A lone valine, with a glutamate beside it and two small alanines a helical turn away, marks this site on 4a-hydroxytetrahydrobiopterin dehydratase from an Actinomycetes bacterium. The site spans two helices and their neighbouring loops, mixing nonpolar and charged side chains.

The target sequence is: MSSAAPLSHEVIDAALADSPWVRDGDVMTLTKTCGSFPESLGFVVAVGAIAESLDHHPDIAIAYTKVTLRVSTHDAGALTEKDLELAARVDKLA

The binder is a 122-residue nanobody that starts as: QVQLQESGGGSVQPGGSLTLSCAASGYISDDYVVGWFRQAPGKENEGVAAINIKKDKTTYADSVKGRFTISRDNAKDTVYLRMNSLKPEDTAIYYCASLQHDPRTGRYSLYWGQGTQVTVSS

Predicted complex (target, then binder):
């Protein structure tokens, strides 16, 4: 039941040094423009598989070829290592 | 298993300086972040500063920007927090923590030190 421990914004920002994810408050956001609509759907499906395996799910928005992911750890009221694990796994997708 | 040892705490007058050290052992890669946190009596933990060891990226809380500097020793296992222009509100127990990342699995693990007291008073 208990969630991961809250991480400070300073630790999160340092962890995201080379990542395309951006922190705004207690939310991490990734925006990706795909080469086609089918590619954007494929990316969303891959993200979904990662989220399900981690039992930690981002909000996902698709606008044609643009996909926006937003993730936070609601029950901690903060960002946690769960958010970073999701981001790291998503970053491994080409 | 990562173990962390803080040192360098003590008492100073307002405007004084201290340097804290966080010595680490047992880490399994160079892909980690070291953060400094502090807790004053009756208050929540707050972040102070962090450094990404692999990328050498530093971050600071607004309340300490321009006064505190986080750095690392190149050979090493040691992260420093140089604290200048200290104020009474900087009085707290200071903890270092290490956020270890295993790039093979994507997992993060968090390890804490025992804490060191910093007191700033007239």

Every structure and outcome here comes from computational prediction, and none has been measured in a laboratory. Residues are numbered sequentially along each chain, not by an antibody scheme. Replacements are always in the binder, and each candidate is built from and compared with the best design so far.

What does Val33Thr + Gly35Ile + Pro103Arg + Arg107Lys do to the starting design?

Predicted binding is greatly reduced, and the candidate is dropped. Originally, binder Val33 rests against target Val11, Ala14 and Ala15, while the other three positions only graze the target. The candidate cannot be placed reliably. Added polarity and bulk near target Val11 may be responsible, but no replacement is tested alone.

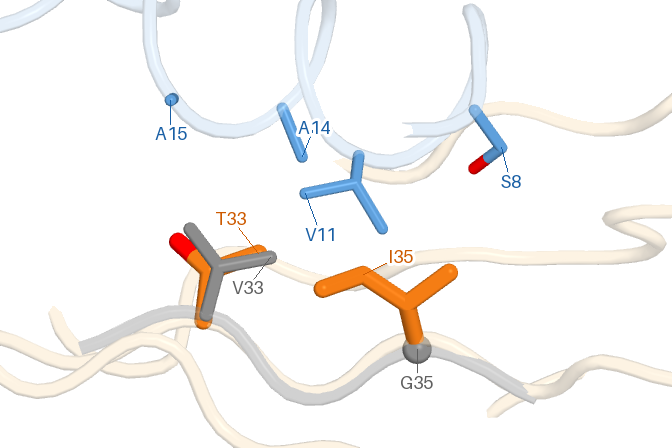
Val33Thr and Gly35Ile are overlaid on the earlier pose near target Ser8, Val11, Ala14 and Ala15, with old side chains gray, new ones orange and target residues blue. These views use one predicted model apiece and draw its polar contacts as dashes; the text follows the consensus of the predictions, so the two can differ.

How does Gly106Leu, in the CDR3 loop, fare?

The modelled interaction gets stronger, making this the best design so far. The glycine only brushes target Glu85, whereas the leucine lies against target Arg89 and Lys92. The backbone of binder Thr105 also gains a hydrogen bond to that arginine. Arginine and lysine have long hydrocarbon stems beneath their charges, which probably give leucine a suitable surface.

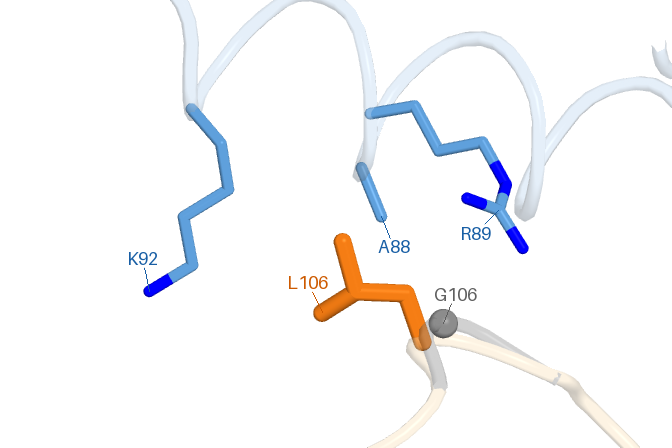
Gly106Leu is shown with target Ala88, Arg89 and Lys92.

What happens with Lys57Arg in CDR2?

Predicted binding is essentially unchanged, so the replacement is not kept. The arginine preserves the contact with target Ala17 and forms a salt bridge to target Asp18, and binder Tyr108 gains contact with target Glu81. However, binder Lys55 loses its own bridge to the same aspartate, so one charge pair seems simply to replace another.

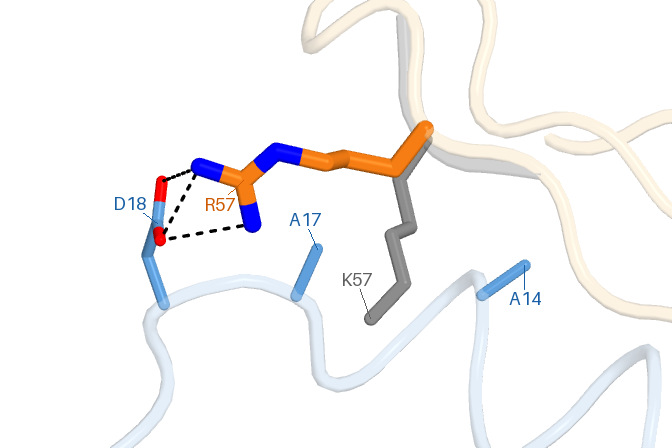
Lys57Arg appears beside target Ala14, Ala17 and Asp18.

What is the effect of Ala50Asp + Lys55Tyr + Arg107Tyr + Leu110Phe?

Computed binding goes down sharply, and none is kept. No dependable pose emerges, leaving only the old contacts as clues. Binder Ala50 sits against target Glu10 and Val11, where an aspartate would face a like charge and a nonpolar group. Tyrosine also cannot reproduce the salt bridge from binder Lys55 to target Asp18. Either could contribute.

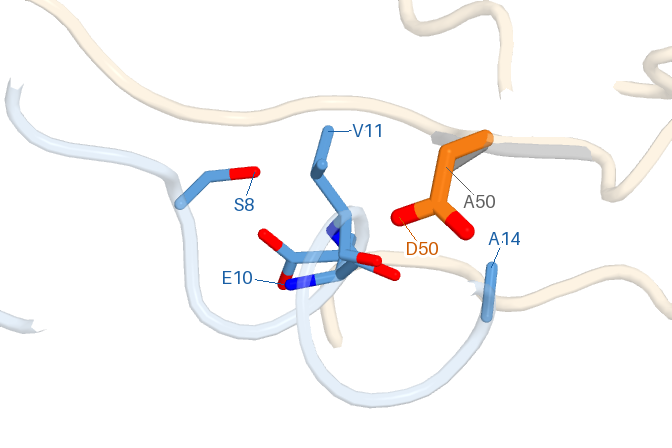
Ala50Asp is laid onto the earlier pose among target Ser8, Glu10, Val11 and Ala14.

How does Gly35Phe + Thr59Val + Leu110Ile compare?

This candidate is predicted to be deleterious and is set aside. Binder Val59 still meets target Glu10, Asp13 and Ala14 but lacks threonine's hydroxyl, and the hydrogen bond to the Glu10 backbone disappears. Binder Phe35 reaches target Val11 while binder Val33 and Phe37 lose it, which suggests crowding. Binder Ile110 only skims target Leu7, where leucine made firmer contact.

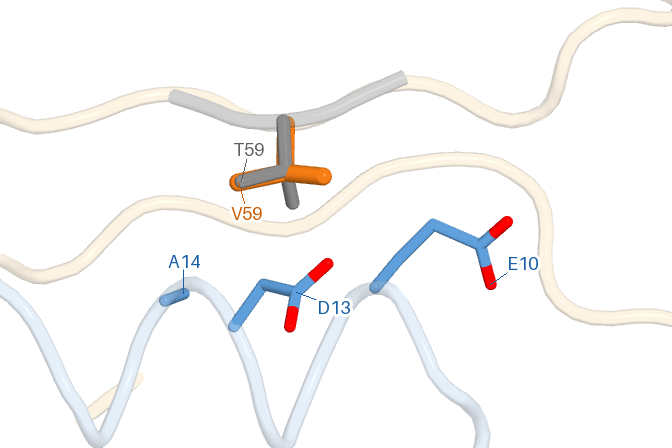
Thr59Val is drawn with target Glu10, Asp13 and Ala14.

What follows from Thr59Leu + Leu99His + Thr105Ala?

The modelled interaction gets much weaker, and the best design so far stands. With no trustworthy pose, the cause is uncertain. Leucine cannot supply the side-chain hydrogen bond of binder Thr59, and histidine puts a polar ring where binder Leu99 meets target Leu7. Binder Thr105 bonds to target Arg89 through its backbone, which alanine could in principle still do.

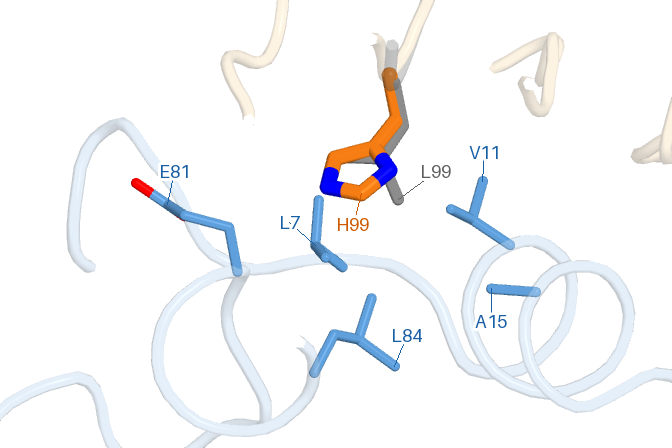
Leu99His is superimposed on the earlier pose near target Leu7, Val11, Glu81 and Leu84.

What comes of Lys57Arg + Arg107Asn + Leu110Arg?

Predicted binding is improved, and all three are carried forward. Like the leucine before it, binder Arg110 lies against target Leu7, but it adds a salt bridge to target Glu81 and hydrogen bonds to the backbone of target Ala5 and Pro6. Its long stem and charged tip appear well matched to this mixed surface.

Binder Asn107 hydrogen-bonds to target Arg89, replacing an arginine that hardly reached target Glu85. The backbones of binder Leu106 and Tyr108 gain bonds to target Arg89 and Glu85 respectively, while binder Arg57 stays on target Ala17. The credit belongs to the combination.

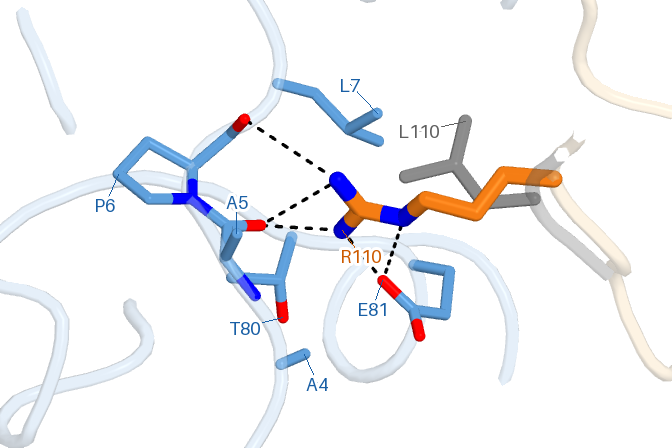
Leu110Arg is shown with target Ala5, Pro6, Leu7 and Glu81.

How does the design respond to Ser29Asn + Gln100Glu + His101Phe + Ser109Lys?

Computed binding goes up, and this becomes the best design so far. Binder Phe101 settles onto target Ala88, which histidine only grazed, a plausible nonpolar match. The other three positions make no lasting target contact before or after. Elsewhere, binder Lys55 gains a hydrogen bond to the backbone of target Ala17, and binder Leu99 eases off target Val11. Which replacement matters remains unresolved.

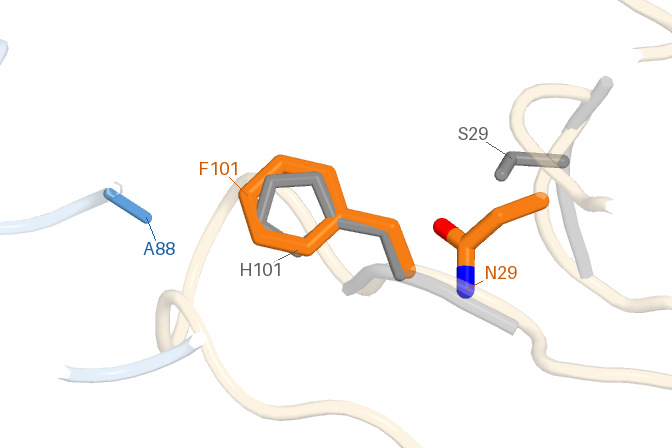
His101Phe and Ser29Asn are drawn along with target Ala88.

What about Thr59Gln + Leu99Tyr + Arg110Ile?

The set is predicted to be strongly deleterious and is discarded. The candidate finds no convincing position on the target. Isoleucine cannot make binder Arg110's polar links to target Ala5 and Glu81, glutamine may be too long to copy binder Thr59's hydrogen bond, and tyrosine may crowd the space near target Leu7 and Val11.

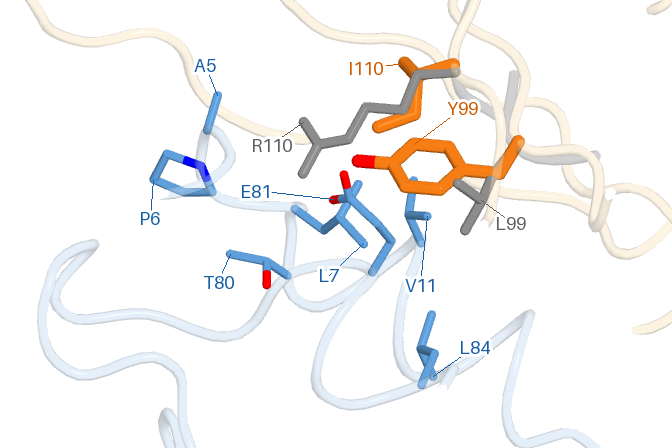
Arg110Ile and Leu99Tyr are overlaid on the earlier pose with target Ala5, Leu7, Val11, Glu81 and Leu84.

Where does Arg57Lys + Leu106Ile + Asn107Asp + Tyr108Ala lead?

Predicted binding is reduced by a wide margin, so none is adopted. Binder Ala108 loses the tyrosine's contact with target Leu84, and binder Ile106 loses the backbone bond to target Arg89. Binder Asp107 forms a salt bridge with that arginine but sits near the like-charged target Glu85. Binder Lys57 lacks the bridge to target Asp18 that arginine makes at this stage. Several of these costs may add up.

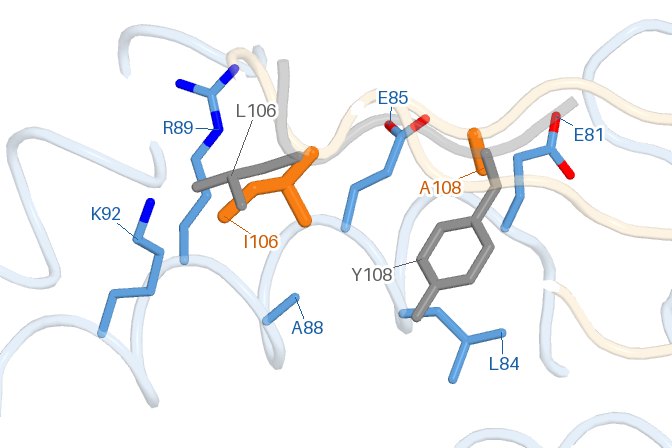
Leu106Ile and Tyr108Ala appear with target Glu81, Leu84, Glu85, Ala88, Arg89 and Lys92.

What does Arg57Lys do alone?

It is predicted to be neutral, and the arginine stays. Lysine retains contact with target Ala17 while giving up the salt bridge to target Asp18. That bridge therefore seems to add little, and the previous candidate's decline more likely stems from its CDR3 replacements.

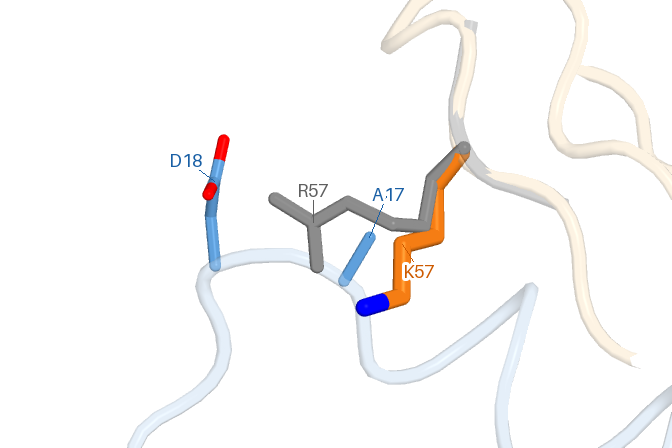
Arg57Lys is shown beside target Ala17 and Asp18.

How does Arg110Trp fare?

Computed binding goes down steeply, so arginine is retained. Tryptophan still covers target Leu7 but loses the salt bridge to target Glu81 and the bond to the backbone of target Ala5. Binder Asn107 and Tyr108 also lose packing against target Glu85 and Glu81 respectively. This single replacement suggests that a large ring cannot stand in for arginine's flexible reach and polar tip.

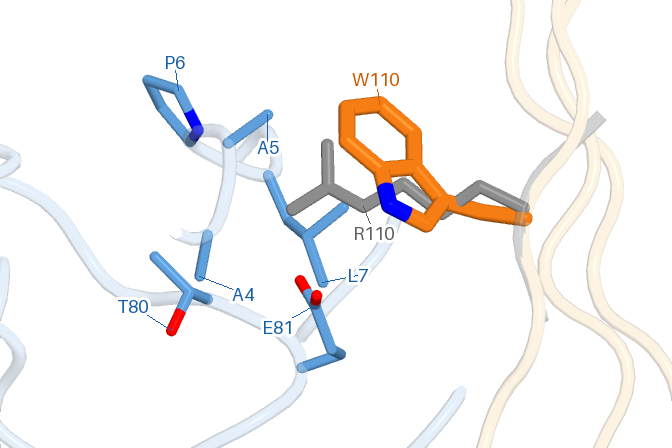
Arg110Trp is drawn among target Ala5, Pro6, Leu7 and Glu81.

What results from Thr59Ser + Leu99Ile + Tyr108Ile + Arg110His?

The modelled interaction becomes far weaker, and the candidate is dropped. Binder Ser59 touches only target Glu10 and loses the hydrogen bond despite its hydroxyl. Binder His110 keeps only target Leu7. Binder Ile108 preserves the tyrosine's contacts and binder Ile99 fits more closely against target Leu7 and Val11, but binder Phe101 and Asn107 slip off target Ala88 and Glu85. The losses at positions 59 and 110 are plausible causes.

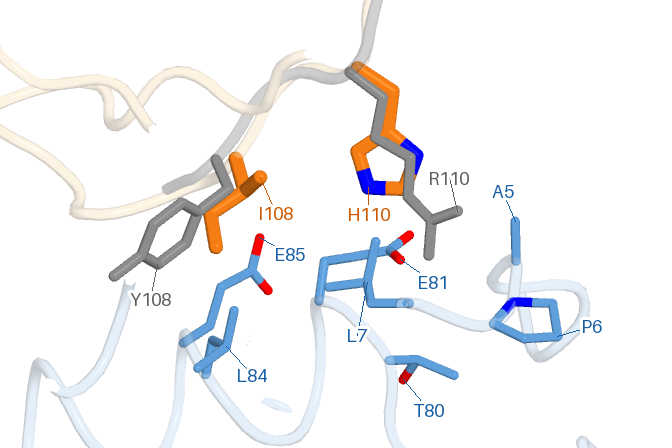
Arg110His and Tyr108Ile appear with target Ala5, Leu7, Glu81, Leu84 and Glu85.

What happens with Gly35Ala + Ala50Leu + Leu99Ile + Tyr108His?

Predicted binding is much reduced, and nothing is carried forward. The candidate's placement is too uncertain to interpret. Binder Gly35 and Ala50 both lie near target Val11, so enlarging them may obstruct the helix. Histidine may also cover target Leu84 less well than binder Tyr108 does.

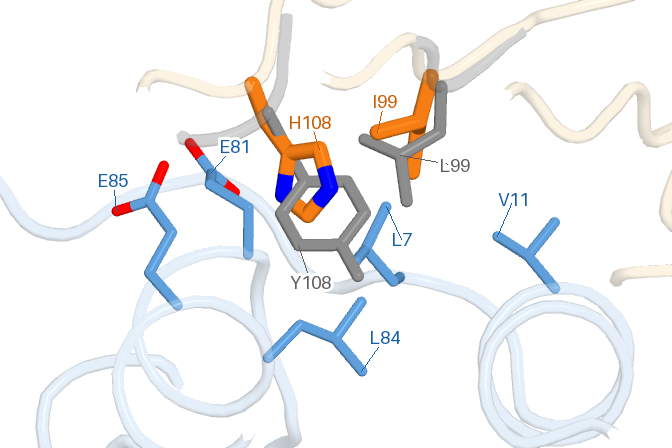
Tyr108His and Leu99Ile are laid onto the earlier pose near target Leu7, Val11, Glu81, Leu84 and Glu85.

How does Ala50Gln + Arg57Tyr + Leu99Met + Phe101Leu compare?

Together they are predicted to be highly deleterious and are left behind. No reliable complex is obtained. Glutamine may not fit where binder Ala50 meets target Glu10 and Val11, but the binder's contacts with target Ala17, Asp18 and Ala88 could also be disturbed, so the blame cannot be assigned.

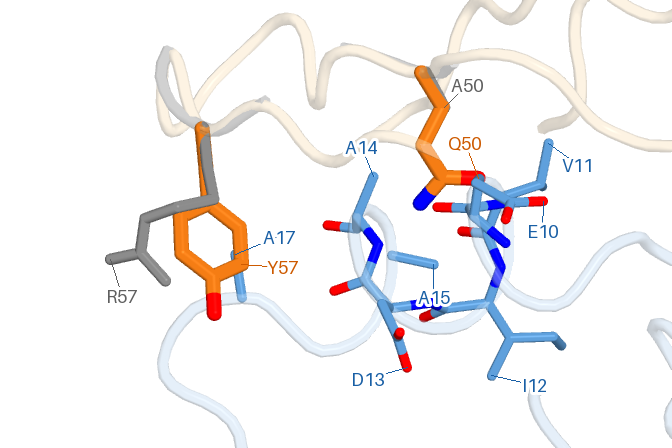
Ala50Gln and Arg57Tyr are superimposed on the earlier pose along target Glu10, Val11, Asp13, Ala14 and Ala17.

What is the effect of Val33Ser + Tyr108Leu + Arg110Leu?

Computed binding falls a long way, and the best design so far is retained. There is no credible pose to inspect. Serine offers less nonpolar surface to target Val11, Ala14 and Ala15, while the leucines remove the ring beside target Leu84 and the charge paired with target Glu81. Each is a possible cost.

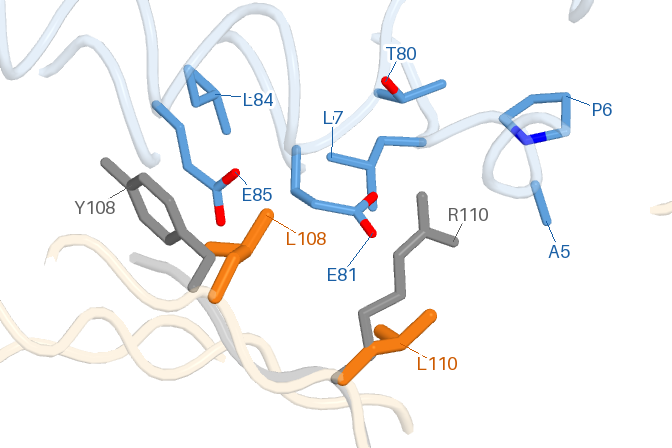
Arg110Leu and Tyr108Leu are overlaid on the earlier pose with target Ala5, Leu7, Glu81, Leu84 and Glu85.

What does Asn107Tyr do?

Predicted binding stays about the same, and asparagine remains. Tyrosine keeps the contact with target Glu85 but loses the hydrogen bond to target Arg89. Either that bond contributes little or the larger ring compensates for it.

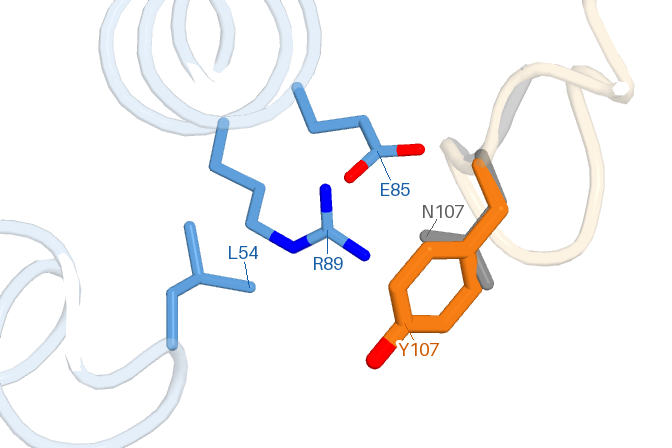
Asn107Tyr is shown with target Leu54, Glu85 and Arg89.

Which design is best overall?

It carries Ser29Asn + Lys57Arg + Gln100Glu + His101Phe + Gly106Leu + Arg107Asn + Ser109Lys + Leu110Arg. Its predicted binding is greatly improved over the start, and its interface is modelled with confidence.

Its sequence is: QVQLQESGGGSVQPGGSLTLSCAASGYINDDYVVGWFRQAPGKENEGVAAINIKKDRTTYADSVKGRFTISRDNAKDTVYLRMNSLKPEDTAIYYCASLEFDPRTLNYKRYWGQGTQVTVSS

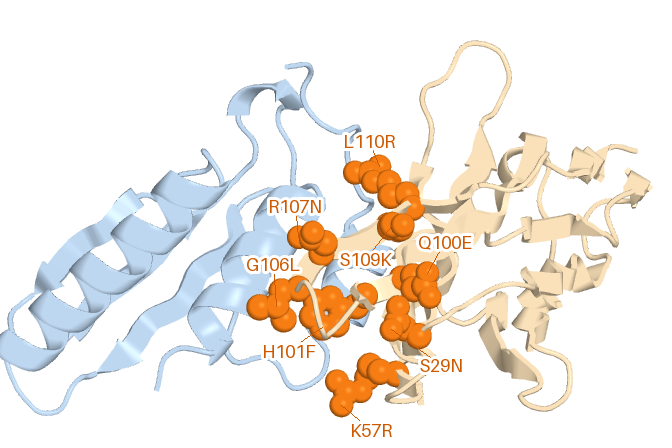
The whole final complex shows the target in pale blue and the binder in pale orange, with side chains that differ from the start as orange spheres.

What does this target want from a binder?

In CDR3, the predictions favor leucine at binder position 106, against target Ala88, Arg89 and Lys92, and arginine at 110, linking target Leu7, Glu81 and the Ala5 backbone. Single replacements support both. Binder Phe101 and Tyr108 supply rings for target Ala88 and Leu84, though their evidence comes only from combinations.

Along the target's Val11 helix, the favored binder keeps nonpolar Val33, small Gly35 and Ala50, and Asn52, Lys55 and Thr59, which hydrogen-bond to the target backbone. Binder position 57 accepts lysine or arginine, and 107 accepts asparagine or tyrosine, so an extra polar contact does not always improve predicted binding.

The predictions argue against giving up binder Arg110. More tentatively, they discourage enlarging binder positions 35 and 50, making 33 polar, replacing Thr59 or Leu99, trimming Tyr108 to alanine, or placing acidic side chains beside target Glu10 and Glu85.